User: The target is a DUF3060 domain-containing protein from a Deltaproteobacteria bacterium: MRKLVIGCALALTPALASADKTFTGTKEGAWDCAKEPTVHIMRGDGSYTFKGACKTISIQGGENKLTIESVDMLSITGGNNVVNVGTVDAIKIIGAGNQVTWKKAKSGDRPKTSAIGADNRFDQAK

The starting design is a 75-residue minibinder: GISIKELVKKFNKVLDKLPANIQLFQHFTEQLSKVLEKHKEEVSKEEVLREFKEHLKKKGYPEEYEIFKEIMEED

Co-folded model of the target and the binder:
């Protein structure tokens, strides 16, 4: 049985896997999460606006400024990031000096929060 | 030792010099998390360097450890 066609099951893994949105050097950007709801910000000194319902926004870097309409999970690793978010379910911080201001929890009265490090703040707007 | 705030400031500088690779950043994040869970105010530079060296070399990133080491040893 030598009629194995080039590109049969071994040669190519079908790649209709969803591709996360990654910002890796753009100083300013805007993104509609309806296009891709999983977002990574890698590196620092960025300024980003996210609209629509995001599932995950992860920040790995410092001194980023974000405005987010809605996200399920906000994850921050690094320092001195400033985030304003409308609706959020969970916030996780590993780092120092990060500030997250939120308006509304997706469930209950407040988002689920976790912070490891120093001088990280969670404030409700208004 | 080095304060947690200064450690995170140096960590930000390291991430800015690394290739933009999600798995690589995850390894750095994992090790930073372990350090910050264990130390609340200050940490020994030698301890941090040893732990990052062990983790990153085991995961196959010895050159990226050297970038971390250079930045940690600045000033």
């Amino acid at each position: 049985m030598r009629k194995l066609v080039i590109g049969c099951a071994l040669a190519l893994t079908p790649a209709l896997a969803s591709a996360d949105k990654t910002f890796t050097g753009t100083k300013e950007g805007a993104w509609d999460c309806a296009k891709e709801p999983t977002v990574h910000i890698m590196r620092g000194d960025g300024s980003y606006t996210f609209k629509g319902a995001c599932k995950t926004i992860s920040i790995q870097g410092g001194e980023n400024k974000l405005t987010i309409e809605s996200v399920d999970m906000l994850s921050i690793t690094g320092g001195n990031n400033v985030v304003n978010v409308g609706t959020v379910d969970a916030i996780k911080i590993i780092g120092a000096g990060n500030q997250v201001t939120w308006k509304k929890a997706k469930s209950g009265d407040r988002p689920k929060t976790s912070a490891i490090g120093a001088d990280n703040r969670f404030d409700q707007a208004k | 030792g080095i304060s947690i705030k200064e450690l995170v400031k140096k960590f930000n500088k390291v991430l800015d010099k690394l290739p933009a690779n999600i798995q690589l950043f995850q390894h750095f994040t994992e090790q930073l998390s372990k350090v910050l869970e264990k130390h609340k105010e200050e940490v020994s530079k030698e301890e941090v360097l040893r732990e990052f060296k062990e983790h990153l070399k085991k995961k196959g990133y010895p050159e990226e450890y050297e970038i971390f080491k250079e930045i940690m040893e600045e000033d």

Where does it sit?

Reply: It lies across the target's strands and adjoining loops. Binder helix 1 covers a glycine-rich patch around the target's G62, G78, G79 and G95, and the following loop passes the target's T24 and R43. Helix 2 runs over the target's M42, Q60, T77, I94 and I116. Every structure and binding outcome here is predicted, and none is measured. Each variant is compared with the template, meaning the best design so far.

User: What does F25W do in helix 2?

Reply: It is computed to be unfavorable. Tryptophan rests on the target's M42 and Q60 just as phenylalanine does, but the backbone hydrogen bond from binder L18 to target R43 disappears. The larger ring may nudge the nearby loop out of place.

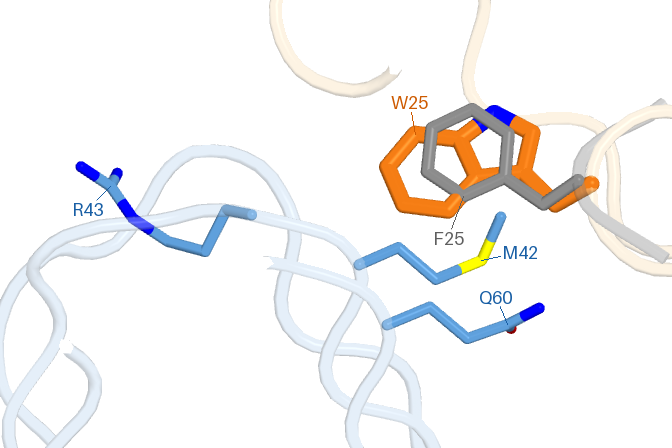
F25W beside target M42, R43 and Q60, with the old side chain gray, the new one orange and the target's residues blue. Dashes in these pictures mark polar contacts in a single prediction; the discussion ignores those that don't recur across predictions.

User: And T29L, one turn along?

Reply: This replacement is computed to be strongly unfavorable. Binder T29 hydrogen-bonds to target Q60 and lies against T77, while the leucine variant has no reliable predicted placement. Leucine is larger and has no hydroxyl, so crowding, the missing bond or both could be responsible.

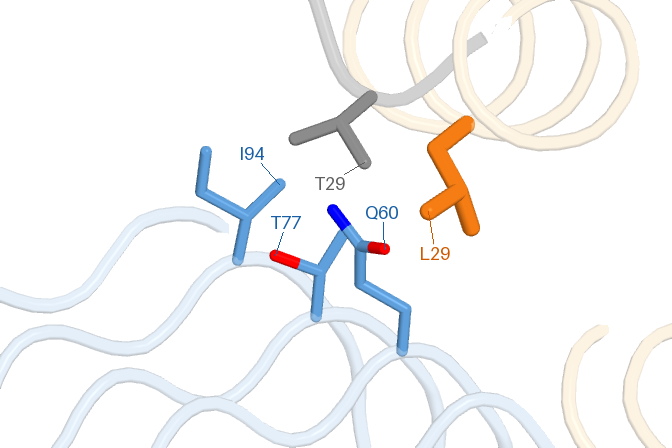
T29L with target Q60, T77 and I94.

User: How does F11V fare in helix 1?

Reply: The computed effect is unfavorable. Binder F11 reaches target T77, whereas valine makes no consistent contact. Binder N12 also loses its contact with target G62 and its hydrogen bond to the G79 backbone, suggesting that the large ring helps seat this stretch of helix.

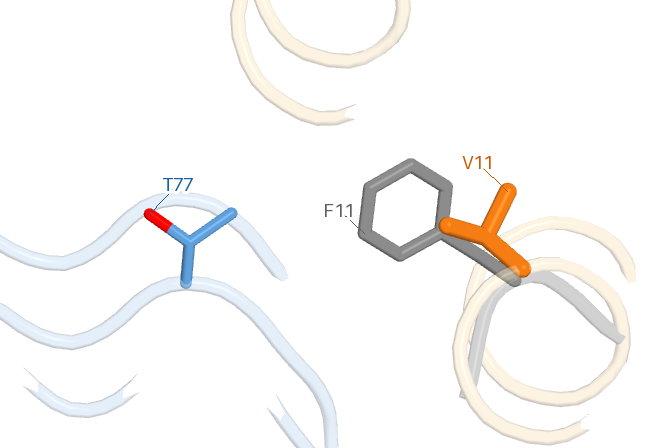
F11V near target T77.

User: What about F11T/L36Q?

Reply: Together they are computed to be very unfavorable. The prediction no longer settles on a bound arrangement. In the template, F11 meets target T77, and L36 in helix 2 covers target I94 and G117. Both replacements trade a hydrophobic side chain for a polar one, but their effects cannot be separated.

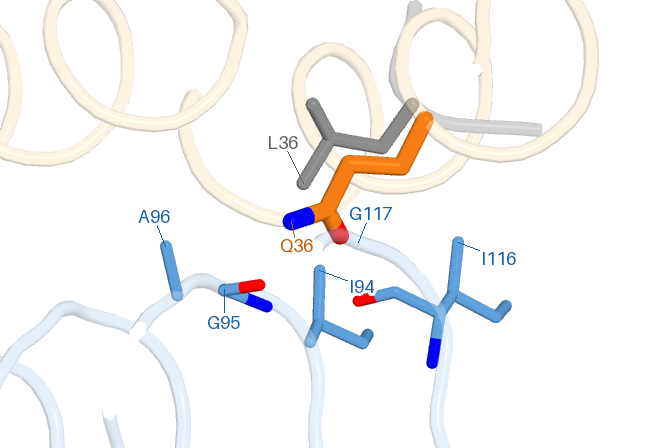
L36Q with target I94, I116 and G117, the variant overlaid on the earlier design's pose.

User: How does L18Y/E37D compare?

Reply: It is computed to be unfavorable by a wide margin. Loop residue L18 normally bonds to target R43 through its backbone, and E37 in helix 2 leans on target I116, but this variant cannot be placed with confidence. Tyrosine might disturb the loop, and aspartate offers a shorter stretch of carbon to lay against isoleucine. Either could matter.

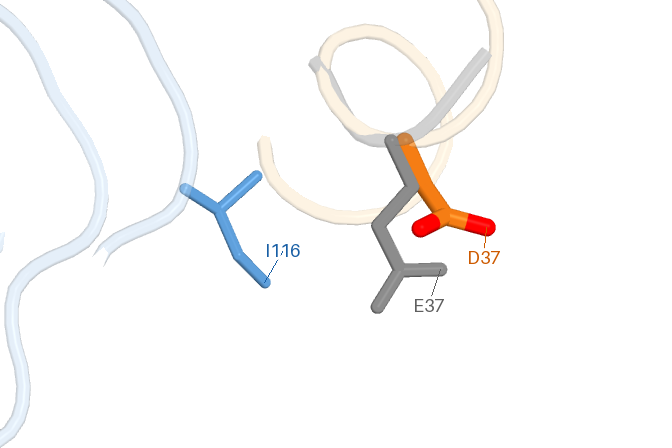
E37D near target I116, the variant overlaid on the earlier design's pose.

User: What happens with L36K alone?

Reply: Lysine there is computed to be strongly unfavorable. Leucine's contacts with target I94 and G117 give way to an uncertain pose. A flexible, charged side chain is probably a poor match for a nonpolar patch that leucine covers snugly.

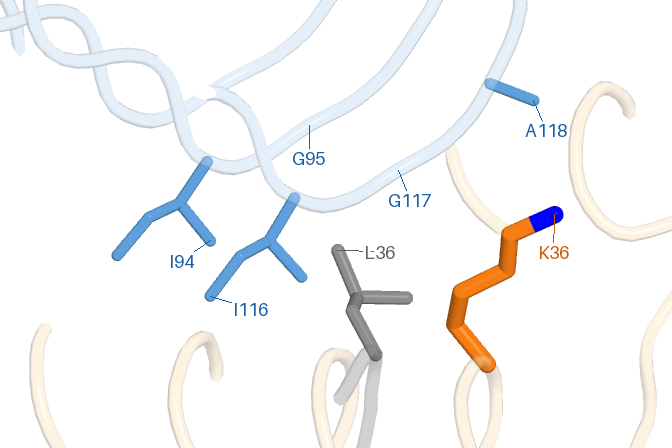
L36K with target I94, G95, I116 and G117.

User: And K40P, in the loop after helix 2?

Reply: K40P is computed to be favorable, and it enters the template. Neither lysine nor proline holds a contact with the target, but binder L36 now reaches target I116. Proline restricts the backbone, so it may steady the end of helix 2, an indirect effect that the contacts cannot confirm.

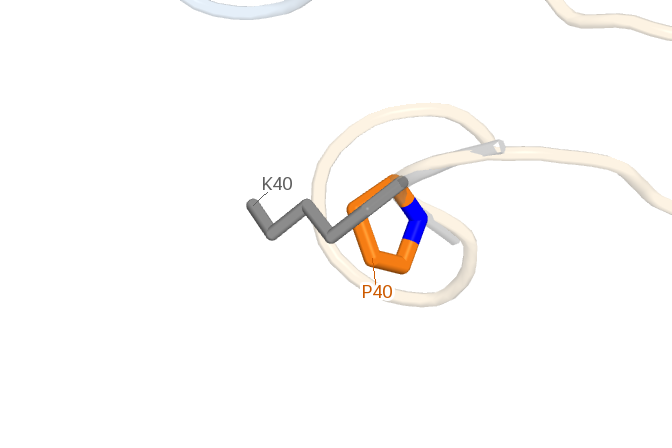
K40P, with no target residue near enough to be drawn.

User: What comes of I4V/N21T?

Reply: The pair is computed to be unfavorable. In helix 1, I4 only grazes target G117 and A118, and valine sits more firmly on G117. Loop position 21 just brushes target M42 with either side chain. Elsewhere, binder L18 loses its bond to target R43, and binder L36 leaves target I116. Those losses may outweigh the local gain, though neither replacement can be singled out.

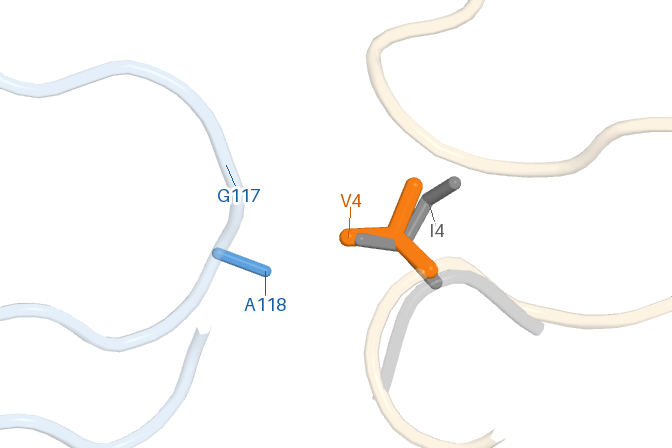
I4V beside target G117 and A118.

User: What does N12D do in helix 1?

Reply: It is computed to be favorable, so the template now carries N12D/K40P. Like asparagine, aspartate nestles against target G62 and G78 and hydrogen-bonds to the G79 backbone. Unchanged contacts do not explain the gain, although a carboxylate could be a better acceptor for the backbone NH groups that glycine-rich turns leave accessible.

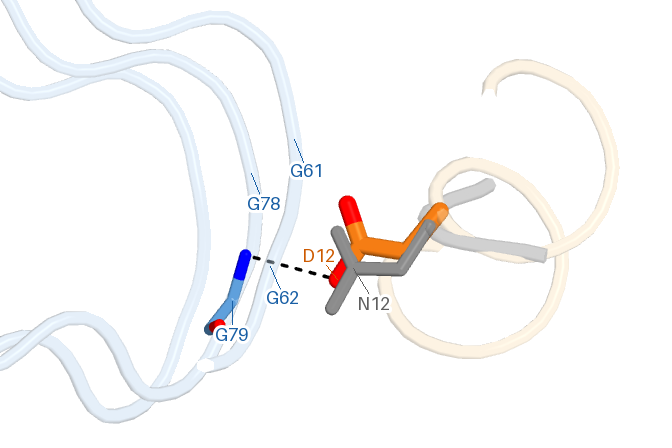
N12D among target G61, G62, G78 and G79.

User: And L15A, further along that helix?

Reply: Alanine is computed to be unfavorable. Binder L15 rests on target Q60, while alanine only skims M42, Q60 and G61. Helix 1 picks up other contacts, including a hydrogen bond from D12 to the target's G62 backbone, but binder L36 loses target I116. A methyl group probably leaves this spot underfilled.

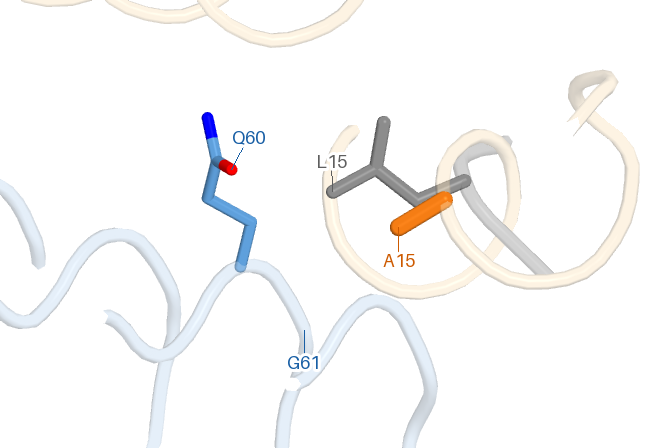
L15A next to target Q60 and G61.

User: How does T29Y turn out?

Reply: The computed result is very unfavorable. In place of threonine's hydrogen bond to target Q60 and contact with T77, there is no dependable pose. Tyrosine has a hydroxyl, but on the far end of a bulky ring. Taken with T29L, this suggests that the position needs a small side chain, perhaps with its polar group near the backbone.

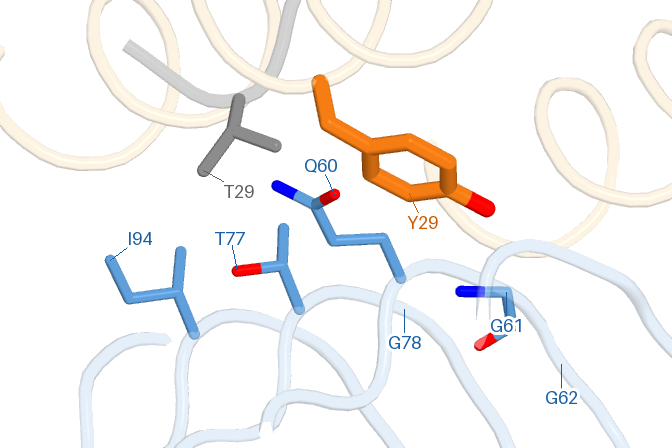
T29Y with target Q60, G61, T77 and I94.

User: What about A20Y in the loop between the helices?

Reply: It is computed to be unfavorable. Binder A20 touches target T24 and M42. Tyrosine keeps T24, leaves M42, lies against R43, and hydrogen-bonds to R43 and the target's G25 backbone. Binder D16 gains a backbone bond to R43 as well. These contacts do not account for the result, and they show that extra hydrogen bonds need not improve a prediction.

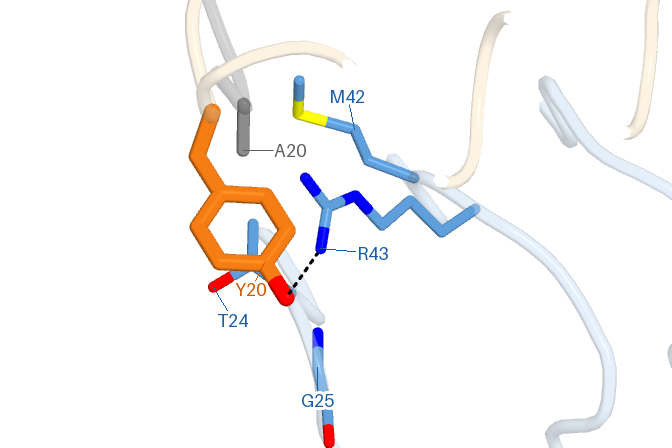
A20Y with target T24, G25, M42 and R43.

User: And L36M?

Reply: Methionine is computed to be strongly unfavorable. In this template L36 sits on target I116, and methionine spreads over I94, G95, I116 and G117. At the other end of the interface, however, binder L18 loses its bond to target R43. Hydrophobicity alone seems insufficient: leucine's compact, branched shape may position the binder in a way that longer, flexible side chains do not.

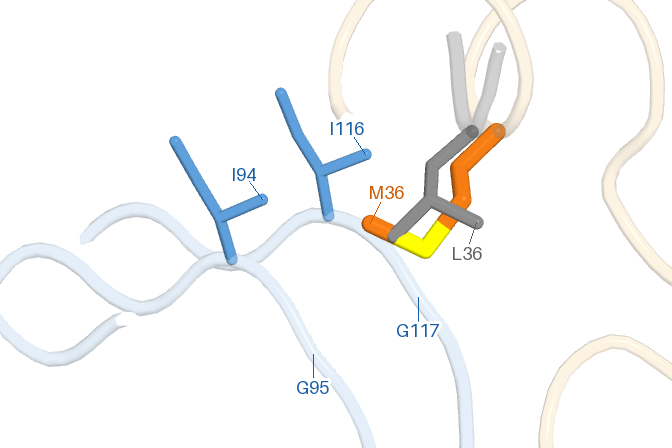
L36M against target I94, G95, I116 and G117.

User: What does L15F/I22L give?

Reply: This variant is computed to be favorable, and both replacements join the template. Where binder L15 meets only target Q60, phenylalanine covers Q60, G61 and T77, and its backbone hydrogen-bonds to R43. Binder F11 gives up its own contact with T77. At the start of helix 2, L22 touches target H40 and M42 as isoleucine does. A flat ring plausibly suits the shallow surface around G61, but the gain belongs to the pair.

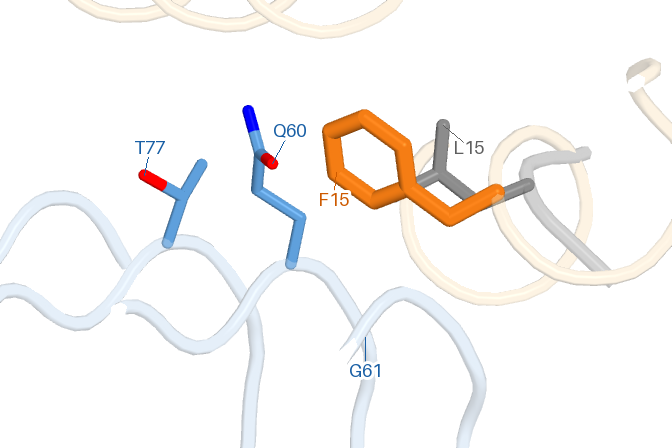
L15F over target Q60, G61 and T77.

User: How about F15L/L32M?

Reply: That combination is computed to be unfavorable. Back as leucine, binder position 15 keeps target Q60 but loses G61, T77 and the bond to R43, while F11 returns to T77. In helix 2, L32 rests on target I94, which methionine hardly reaches, and binder L36 slips off target I116. Both sites lose packing, so the cost cannot be assigned to one.

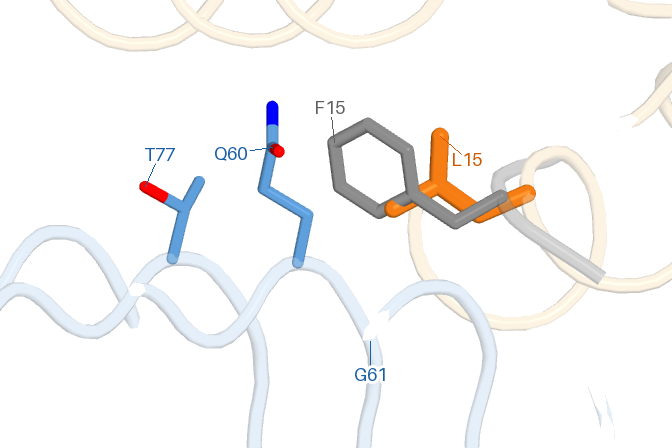
F15L with target Q60, G61 and T77.

User: And F25H?

Reply: Histidine is computed to be unfavorable, and by a lot. Binder F25 lies on target M42 and Q60 and bonds to Q60 through its backbone. Histidine retains only M42, and binder T29 loses its hydrogen bond to Q60 too. With tryptophan also disfavored, the site appears to prefer a nonpolar ring of phenylalanine's size.

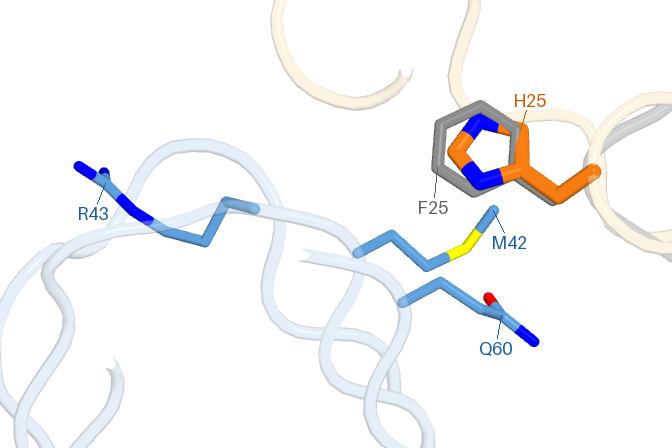
F25H beside target M42, R43 and Q60.

User: Which design is best overall?

Reply: The one carrying N12D/L15F/I22L/K40P, which is computed to be far more favorable than the start and has a confidently predicted interface: GISIKELVKKFDKVFDKLPANLQLFQHFTEQLSKVLEKHPEEVSKEEVLREFKEHLKKKGYPEEYEIFKEIMEED

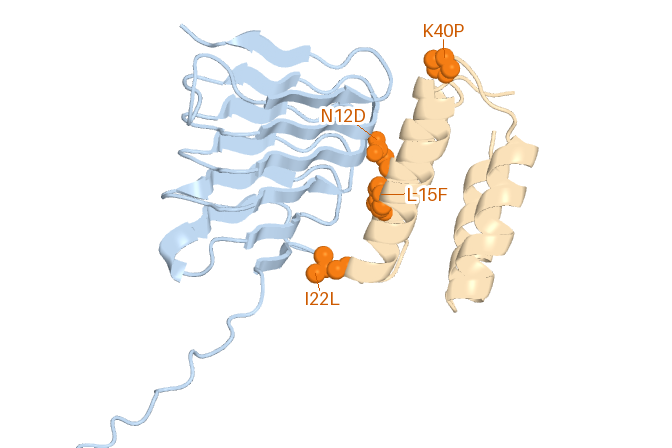
The whole final complex, with the target pale blue, the binder pale orange and the side chains that differ from the start as orange spheres.

User: What does this target want from a binder?

Reply: The predictions favor closely fitted nonpolar side chains around a few polar anchors. On helix 2, that means F25 over target M42 and Q60, a small T29 hydrogen-bonded to Q60, and leucines at 32 and 36 on the target's I94 and I116 patch. On helix 1, they favor D12 against the target's glycine backbones, a large residue at 11, and F15 across target Q60, G61 and T77, the last supported only together with L22. Binder V8 on the glycine-rich patch and the salt bridge from K5 to target D119 persist but are untested.

In the loops, the predictions favor alanine over tyrosine at binder position 20, proline at 40, and an intact backbone bond from L18 to target R43. They argue against bulk at 29, a larger or more polar ring at 25, small side chains at 11 and 15, and lysine or even methionine at 36. Added contacts at one position are no guarantee of a better prediction, especially when an anchor elsewhere is lost.